Biochemist: What are the two sequences?

Structural biologist: The target is a winged helix-turn-helix domain-containing protein from Oscillospiraceae, possibly just one domain of it: MNERETQKKIILEHLTAGEKLTPADAFRLTGSTRLSARIYDLRRDGYVINTEMITVRNRFGRTATVAQYSMEANSIEQVQ

The starting binder is a nanobody, numbered sequentially rather than by an antibody scheme: QVQLVESGGGSVQAGGSLRLSCAASGVTYERLPMGWFRQAPGKQREFVAAITWSTGSTYYADSVKGRFTITRDNAKNTMYLQMDSLKPEDTAVYYCNAVFLSSSGKLLLYWGQGTQVTVSS

Backbone model:
């Protein structure tokens, strides 16, 4: 399994756990700065992933608008 | 077929500890996150804690942070919830769940049967 597929699976698992991910979160988890590309890959694979633009504040008090990705709980098939 | 079995529930006094286990059997798909939820009588089921398989990252509801610790033993396909400093409001049926990734890419959610935790004052 190549590095791209490994990154996709890590991101998919964390979204499946209910975590909302920003690019900083994904870098911490995978070492990659390419979260939007992995989200594109996952959407192409058929996963329903939402984007919300949020404002974050750094430790110096400056703000930035970044994408936050999430997966709806109803996208997971309950067995039984 | 996948089965999840909780154990370790029981009765304790406030301030006590319990350790819950959730053992998975029949696992043939790729494992994704496992977690704990709880439901008190007359209330909706609420999230407690989750752990990822890939990185071991942990997540907790605010009401249990600092008191509960989720861990895993990958070799045993078992997840644990260490519950310390228990309060009467922690009284509930605790359910484990797990998500698996099928070979076709489906995300499949399984639930355990639940185990009762009772904390008396």
């Amino acid at each position: 399994m190549n590095e791209r597929e490994t990154q996709k699976k890590i991101i998919l698992e964390h979204l499946t756990a209910g975590e909302k991910l920003t690019p900083a979160d994904a870098f911490r988890l995978t070492g990659s700065t390419r979260l939007s590309a992995r989200i594109y890959d996952l959407r192409r694979d058929g996963y329903v992933i939402n984007t919300e633009m949020i404002t974050v504040r750094n430790r110096f008090g400056r703000t930035a608008t970044v994408a936050q990705y999430s997966m709806e709980a109803n996208s997971i098939e309950q067995v039984q | 077929q996948v089965q999840l079995v909780e154990s370790g529930g029981g009765s304790v006094q406030a301030g006590g500890s319990l350790r819950l286990s959730c053992a998975a059997s029949g696992v043939t798909y790729e494992r994704l996150p496992m977690g704990w939820f709880r439901q008190a009588p007359g209330k909706q089921r609420e999230f407690v804690a989750a752990i990822t398989w890939s990185t071991g990252s942990t997540y907790y509801a605010d009401s249990v942070k600092g008191r509960f610790t989720i861990t895993r033993d990958n070799a045993k396909n078992t997840m644990y919830l260490q519950m310390d400093s228990l309060k009467p409001e922690d009284t509930a049926v605790y359910y484990c769940n797990a998500v698996f990734l099928s070979s076709s890419g489906k995300l499949l959610l399984y639930w355990g049967q639940g185990t009762q935790v009772t904390v008396s004052s």

Biochemist: Where does it sit?

Structural biologist: Its CDR1 and CDR2 loops cover the target helix bearing Lys9, Glu13 and His14. CDR3 meets the target's Leu12, Tyr47 and Met71 and pairs backbones with its Glu77 and Val79. All structures and outcomes here are computed, with no measured affinities behind them.

Biochemist: What happens with leucine in place of the binder's Thr55 and tyrosine in place of Val99?

Structural biologist: The variant is predicted to bind more weakly than the start. In CDR2, Thr55 touches the target's Ile10 and hydrogen-bonds to its His14; in CDR3, Val99 meets the target's Thr16 and Ile76. Leucine lacks the hydroxyl and tyrosine may crowd its neighbours, but no reliable pose emerges to tell.

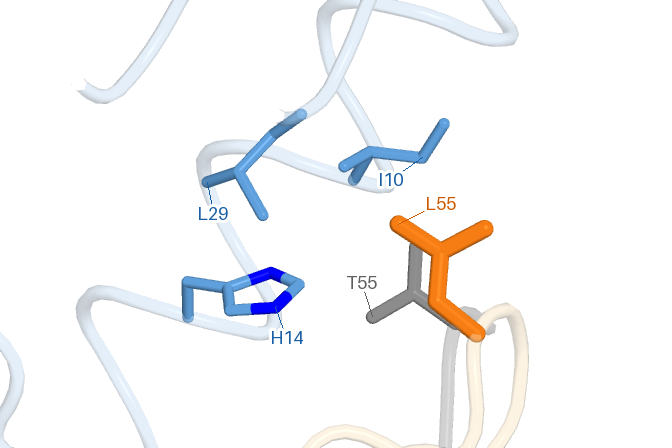
Leucine in place of Thr55 near target Ile10, His14 and Leu29, with the old side chain gray, the new orange and the target blue. Only one of the repeated predictions is pictured each time, with dashes for its possible hydrogen bonds; some don't hold up in repeat predictions, and the text doesn't count them.

Biochemist: And phenylalanine in place of Pro33, with valine in place of Leu107?

Structural biologist: Weaker binding is predicted, and the placement is uncertain. CDR1's Pro33 rests against the target's Glu13, Thr16 and Ala17, perhaps too closely for an aromatic ring. CDR3's Leu107 reaches the target's Leu12, Tyr47, Met71 and Ile76, a largely hydrophobic patch that valine may underfill.

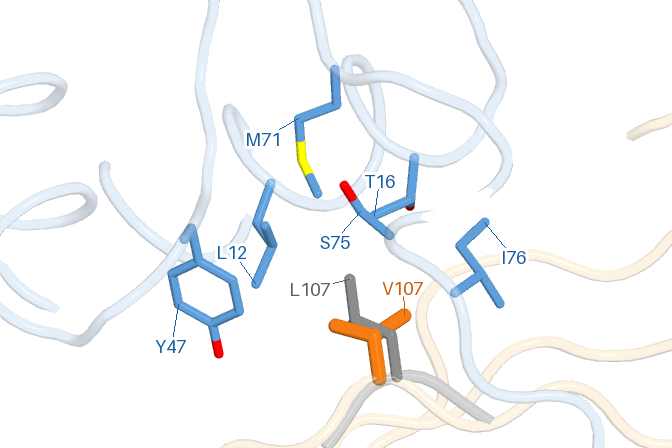
Valine in place of Leu107, near target Leu12, Tyr47, Met71 and Ile76.

Biochemist: What about serine in place of both Thr52 and Leu101?

Structural biologist: That variant is predicted to bind far more weakly. Thr52 in CDR2 lies against the target's Glu13 and His14, and Leu101 in CDR3 against its Leu12. Both mutations remove nonpolar surface, a plausible cost, though there is no trustworthy model of the new contacts.

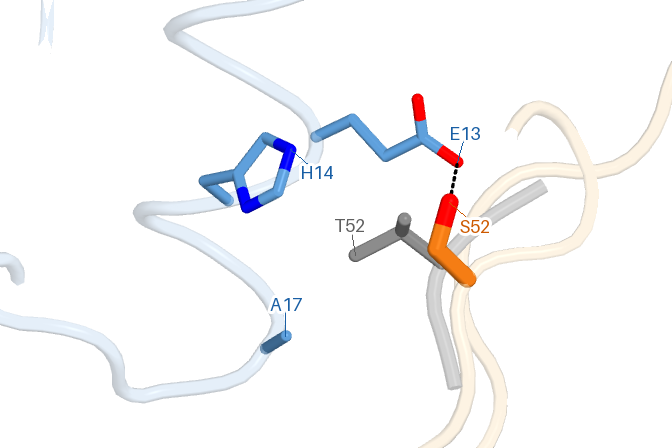
Serine in place of Thr52, beside target Glu13, His14 and Ala17.

Biochemist: Arginine in place of Glu30, and alanine in place of Leu107?

Structural biologist: Binding is predicted to be much weaker, with no dependable pose. Glu30 in CDR1 forms a salt bridge with the target's Lys9, which arginine would repel. Alanine also strips away most of Leu107's side chain. Either could be responsible.

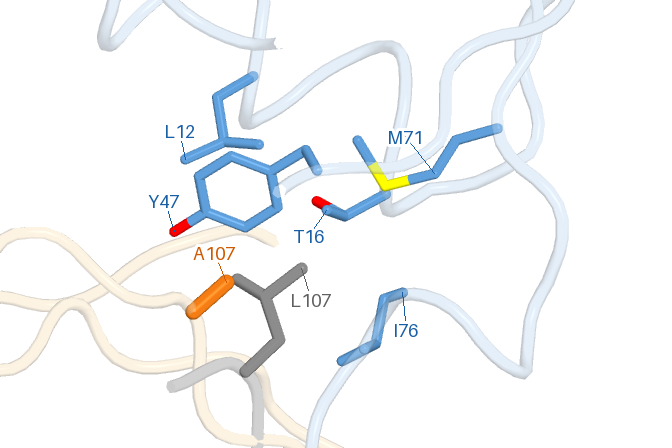
Alanine in place of Leu107, facing target Leu12, Tyr47, Met71 and Ile76.

Biochemist: How about serine in place of Pro33 and arginine in place of Lys106?

Structural biologist: This pair is predicted to bind far more tightly, and it becomes the working design. Ser33 keeps proline's contact with the target's Ala17 and adds a hydrogen bond to its Thr16. In CDR3, Lys106 only grazes the target's Glu77, whereas arginine forms a salt bridge. Both new polar contacts may help, despite some hydrogen bonds lost in CDR2.

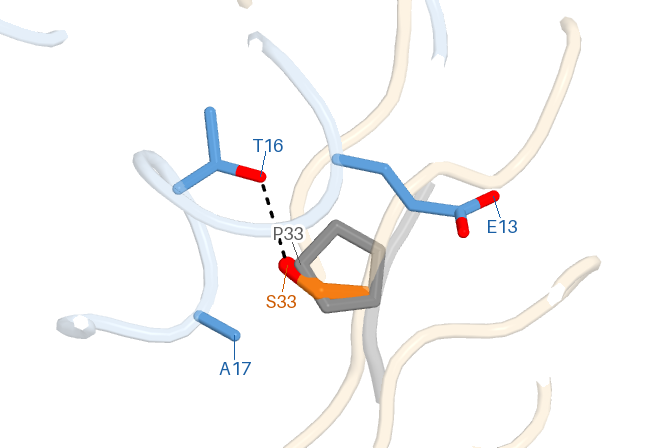
Serine in place of Pro33, beside target Glu13, Thr16 and Ala17.

Biochemist: Then aspartate in place of Glu30 and asparagine in place of Ser33?

Structural biologist: The variant is predicted to bind more tightly still, so both mutations carry forward. Asp30 preserves the salt bridge to the target's Lys9. Asn33 retains serine's contacts, and its amide also reaches the backbone of the target's Glu13. That extra hydrogen bond is a plausible contributor, though the mutations aren't separated.

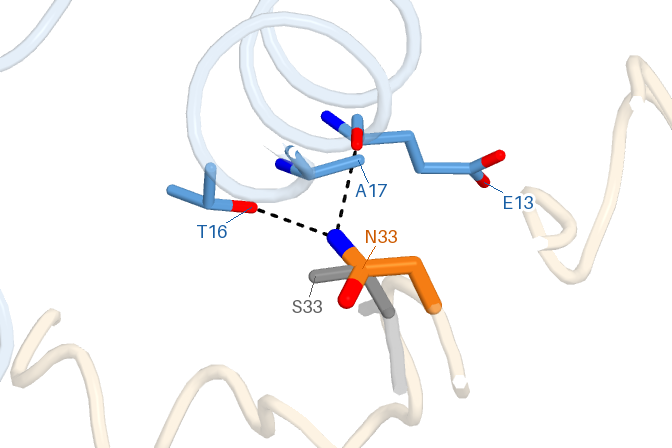
Asparagine in place of Ser33, beside target Glu13, Thr16 and Ala17.

Biochemist: Suppose we take glutamate in place of Asp30, serine in place of Asn33, leucine in place of Thr55 and glutamine in place of Leu109?

Structural biologist: Together they are predicted to bind more weakly than the working design. Glu30 keeps the salt bridge, but Ser33 loses the bond to the target's Glu13 backbone. Leu55 trades hydrogen bonds to the target's Glu13 and His14 for contact with its Leu29. In CDR3, Gln109 keeps the backbone pairing and hydrogen-bonds to the target's Gln78. Undoing the previous gain may explain the decline.

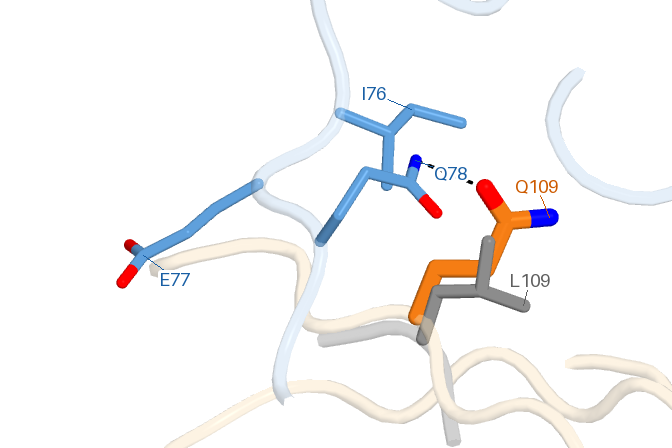
Glutamine in place of Leu109, alongside target Ile76, Glu77 and Gln78.

Biochemist: What of arginine in place of Asp30 and glycine in place of Tyr59?

Structural biologist: The prediction is much weaker binding. Arg30 puts a positive charge beside the target's Lys9, where there was a salt bridge. Tyr59 in CDR2 hydrogen-bonds to the target's His14 and leans on its Glu19, while glycine hardly reaches either. Both losses probably matter.

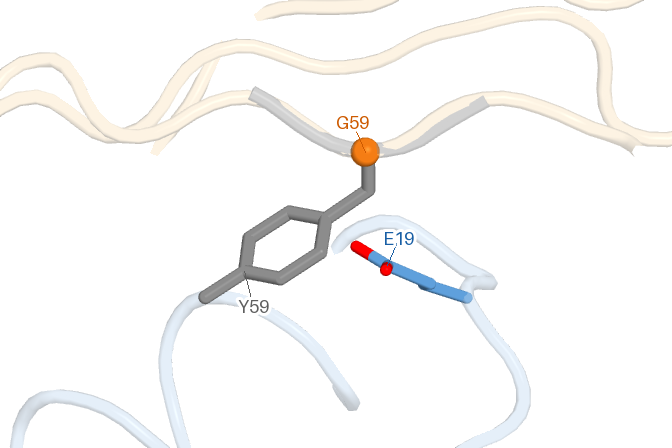
Glycine in place of Tyr59 near target Glu19, with the old binder overlaid on the new pose.

Biochemist: And tryptophan in place of Asp30, histidine in place of Thr52, tyrosine in place of Leu108 and phenylalanine in place of Leu109?

Structural biologist: This set is predicted to bind far more weakly, and no convincing complex forms. Tryptophan cannot make Asp30's salt bridge, and histidine may crowd the target's Glu13 and His14. The two CDR3 leucines run along the target's Glu77 and Val79, where rings might disturb the backbone pairing. No single cause can be picked out.

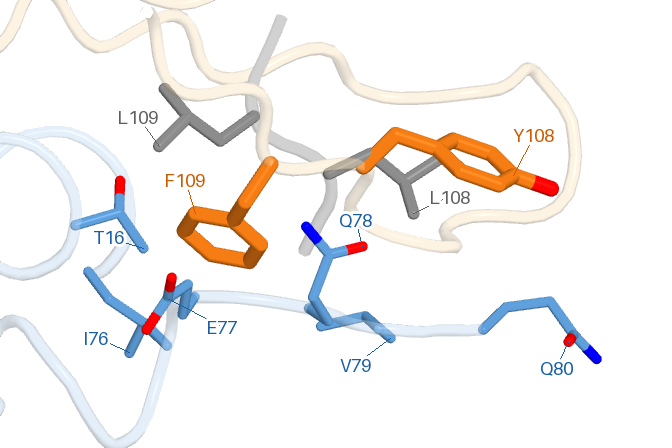
Tyrosine in place of Leu108 and phenylalanine in place of Leu109, near target Thr16 and Ile76 through Gln80.

Biochemist: What about threonine in place of Ser54, leucine in place of Thr55, and arginine in place of both Leu101 and Leu109?

Structural biologist: Tighter binding is predicted, and all four enter the working design. In CDR2, Thr54 keeps serine's hydrogen bonds to the target's Glu13 and adds contact with its Ile10. Leu55 gives up threonine's hydrogen bonds but spans the target's hydrophobic Ile10 and Leu29. Arg101 still touches the target's Leu12, presumably through its aliphatic stem. Arg109 keeps the backbone pairing, lies along the target's Ile76 and Gln78, and hydrogen-bonds to its Thr16 backbone. Leu55 also appears in two variants predicted to be weaker, so the credit belongs to the combination.

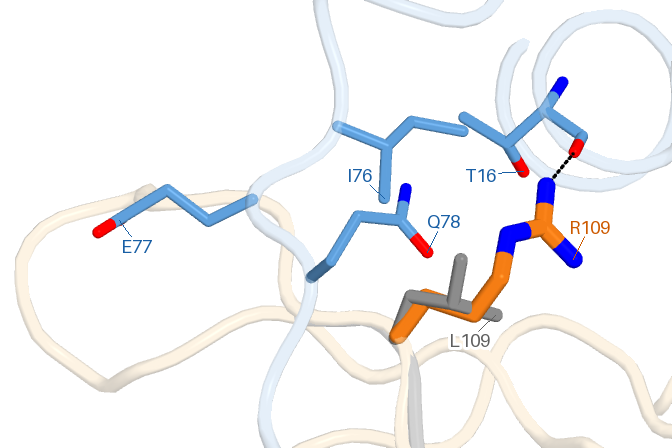
Arginine in place of Leu109, among target Thr16, Ile76, Glu77 and Gln78.

Biochemist: Methionine in place of Leu32, with lysine in place of Arg109?

Structural biologist: Predicted binding is about the same, so the working design stays. In CDR1, Met32 covers the target's Lys9, Leu12 and Glu13 just as leucine does. Lys109 keeps the backbone pairing but loses the target's Thr16 and Ile76, suggesting that those extra contacts are dispensable here.

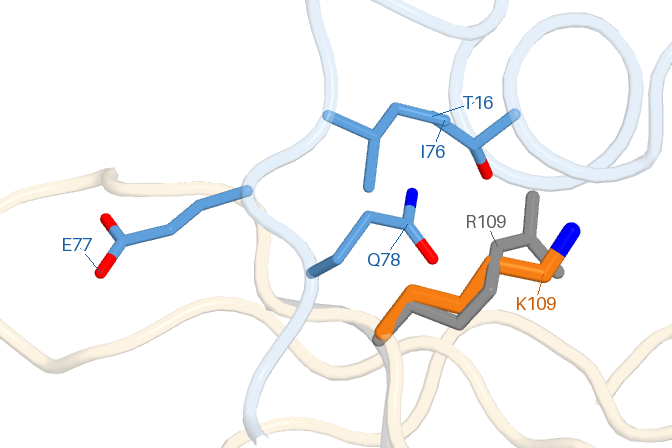
Lysine in place of Arg109, near target Thr16, Ile76, Glu77 and Gln78.

Biochemist: How does phenylalanine in place of Thr52 fare, with leucine in place of Arg106?

Structural biologist: It is predicted to bind far more weakly. Phe52 meets the target's Glu13 and Ala17 rather than Glu13 and His14, and the whole binder shifts, perhaps to accommodate the ring. Leu106 forfeits the salt bridge to the target's Glu77 and finds no lasting partner.

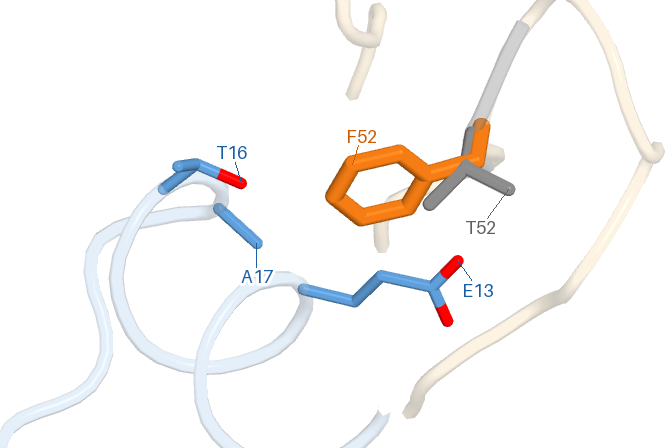
Phenylalanine in place of Thr52 near target Glu13, Thr16 and Ala17, with the old binder overlaid on the new pose.

Biochemist: And asparagine in place of Leu32, with methionine in place of Leu55?

Structural biologist: The pair is predicted to bind more weakly. Asn32 touches the target's Glu13 and Thr16 but leaves its Lys9 and Leu12, and the neighbouring Asn33 loses both hydrogen bonds. Met55 keeps the target's Ile10 but not Leu29. A hydrophobic residue at 32 may help seat CDR1.

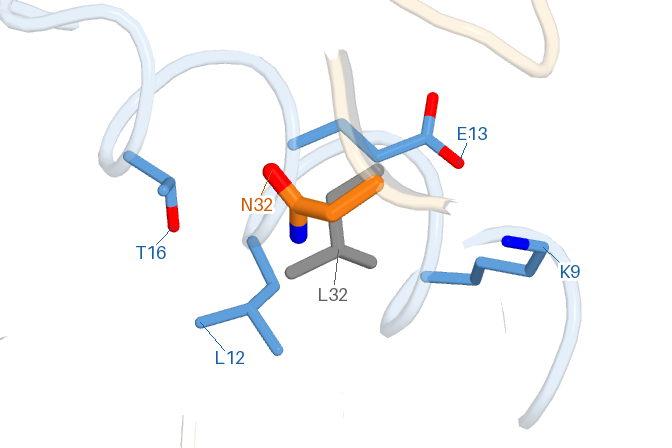
Asparagine in place of Leu32, near target Lys9, Leu12, Glu13 and Thr16.

Biochemist: What about isoleucine in place of Leu55, threonine in place of Ser57, aspartate in place of Arg101 and valine in place of Leu108?

Structural biologist: Here the prediction is weaker binding. Ile55 keeps leucine's partners, but Thr57 in CDR2 loses serine's hydrogen bond to the target's His14. Asp101 leaves the target's Leu12 to hydrogen-bond with its Tyr47, and Val108 retains the target's Val79 but not Glu77. Asp30's salt bridge also disappears, so the cost may be spread widely.

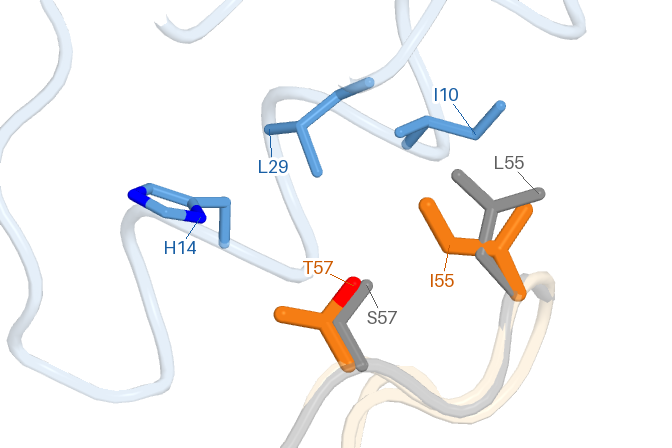
Isoleucine in place of Leu55 and threonine in place of Ser57, near target Ile10, His14 and Leu29.

Biochemist: And methionine in place of Leu32, with isoleucine in place of Leu55?

Structural biologist: Predicted binding is essentially unchanged, and neither is adopted. Met32 again covers the target's Lys9, Leu12 and Glu13, and Ile55 still spans its Ile10 and Leu29. Both positions seem to accept a similar hydrophobic side chain that keeps those contacts.

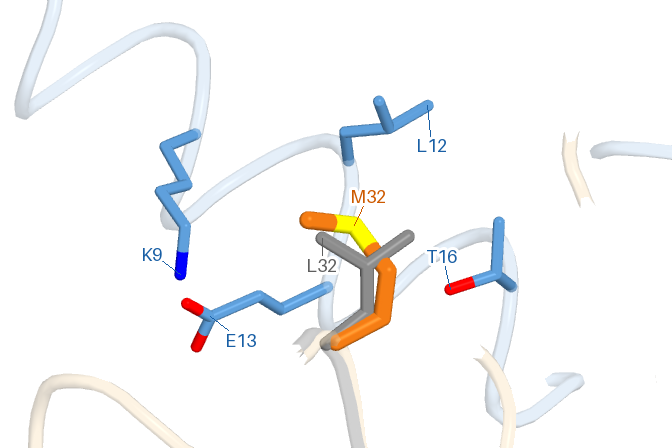
Methionine in place of Leu32, near target Lys9, Leu12, Glu13 and Thr16.

Biochemist: Asparagine in place of both Thr52 and Leu107, isoleucine in place of Leu55, and lysine in place of Arg109?

Structural biologist: This variant is predicted to bind much more weakly, and its pose is unresolved. Ile55 and Lys109 each appear in variants with little predicted change, so suspicion falls on the asparagines. One alters the fit against the target's Glu13 and His14; the other offers a polar amide to the patch around its Met71 and Ile76.

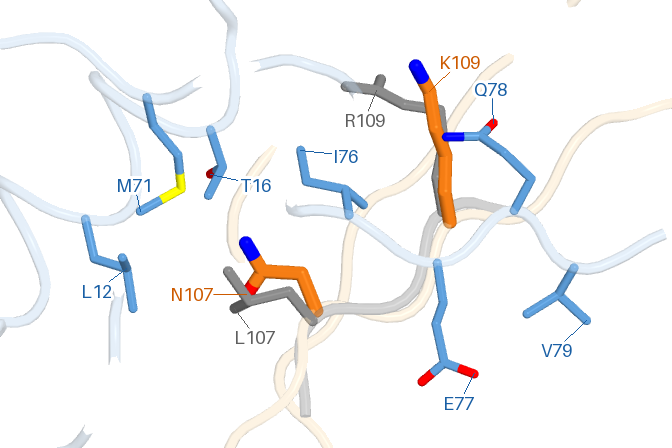
Asparagine in place of Leu107 and lysine in place of Arg109, overlaid on the earlier pose near target Leu12, Thr16, Met71 and Ile76 through Val79.

Biochemist: What about glutamine in place of Asn33 and serine in place of Arg101?

Structural biologist: They are predicted to bind more weakly. Gln33 loses the hydrogen bonds to the target's Glu13 and Thr16, perhaps because its extra methylene misplaces the amide. Ser101 touches the target's Tyr47 instead of Leu12, and Asp30's salt bridge is lost too.

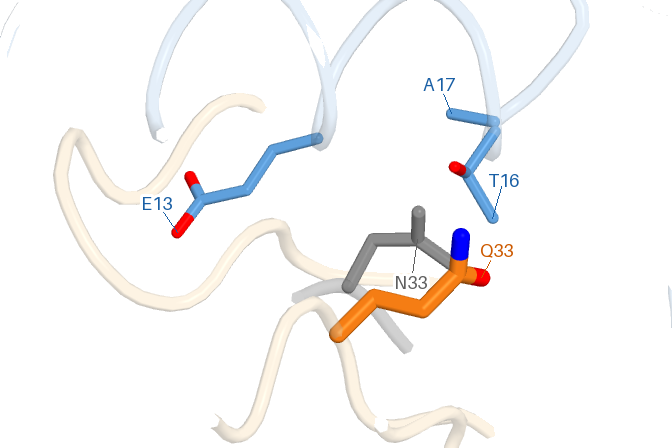
Glutamine in place of Asn33, beside target Glu13, Thr16 and Ala17.

Biochemist: Which design comes out best overall?

Structural biologist: The working design with Asp30, Asn33, Thr54, Leu55, Arg101, Arg106 and Arg109. It has a confidently modelled interface and is predicted to bind far more tightly than the start: QVQLVESGGGSVQAGGSLRLSCAASGVTYDRLNMGWFRQAPGKQREFVAAITWTLGSTYYADSVKGRFTITRDNAKNTMYLQMDSLKPEDTAVYYCNAVFRSSSGRLLRYWGQGTQVTVSS

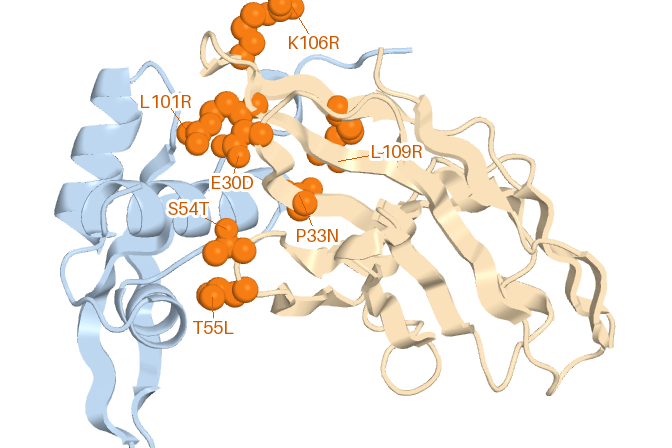
The final complex, with the target pale blue, the binder pale orange and side chains that differ from the start as orange spheres.

Biochemist: So what does this target want from a binder?

Structural biologist: Along the target helix, the predictions favor an acid at binder position 30 facing Lys9, leucine or methionine at 32 over Leu12, and asparagine at 33 bonding to Glu13 and Thr16. In CDR2 they favor Thr52, Thr54, Ser57 and Tyr59 around the target's Glu13 and His14, with leucine or isoleucine at 55 across its Ile10 and Leu29.

In CDR3, they favor a long side chain at 101 reaching the target's Leu12, Arg106 opposite its Glu77, and Leu107 on its hydrophobic patch. Arginine or lysine suits 109, where the backbone pairs with the target's Glu77 and Val79.

They argue against a positive charge at 30, bulk at 33, a small or polar residue at 107, and replacing Thr52 or Tyr59. Every variant combines mutations, so each of these preferences is an inference.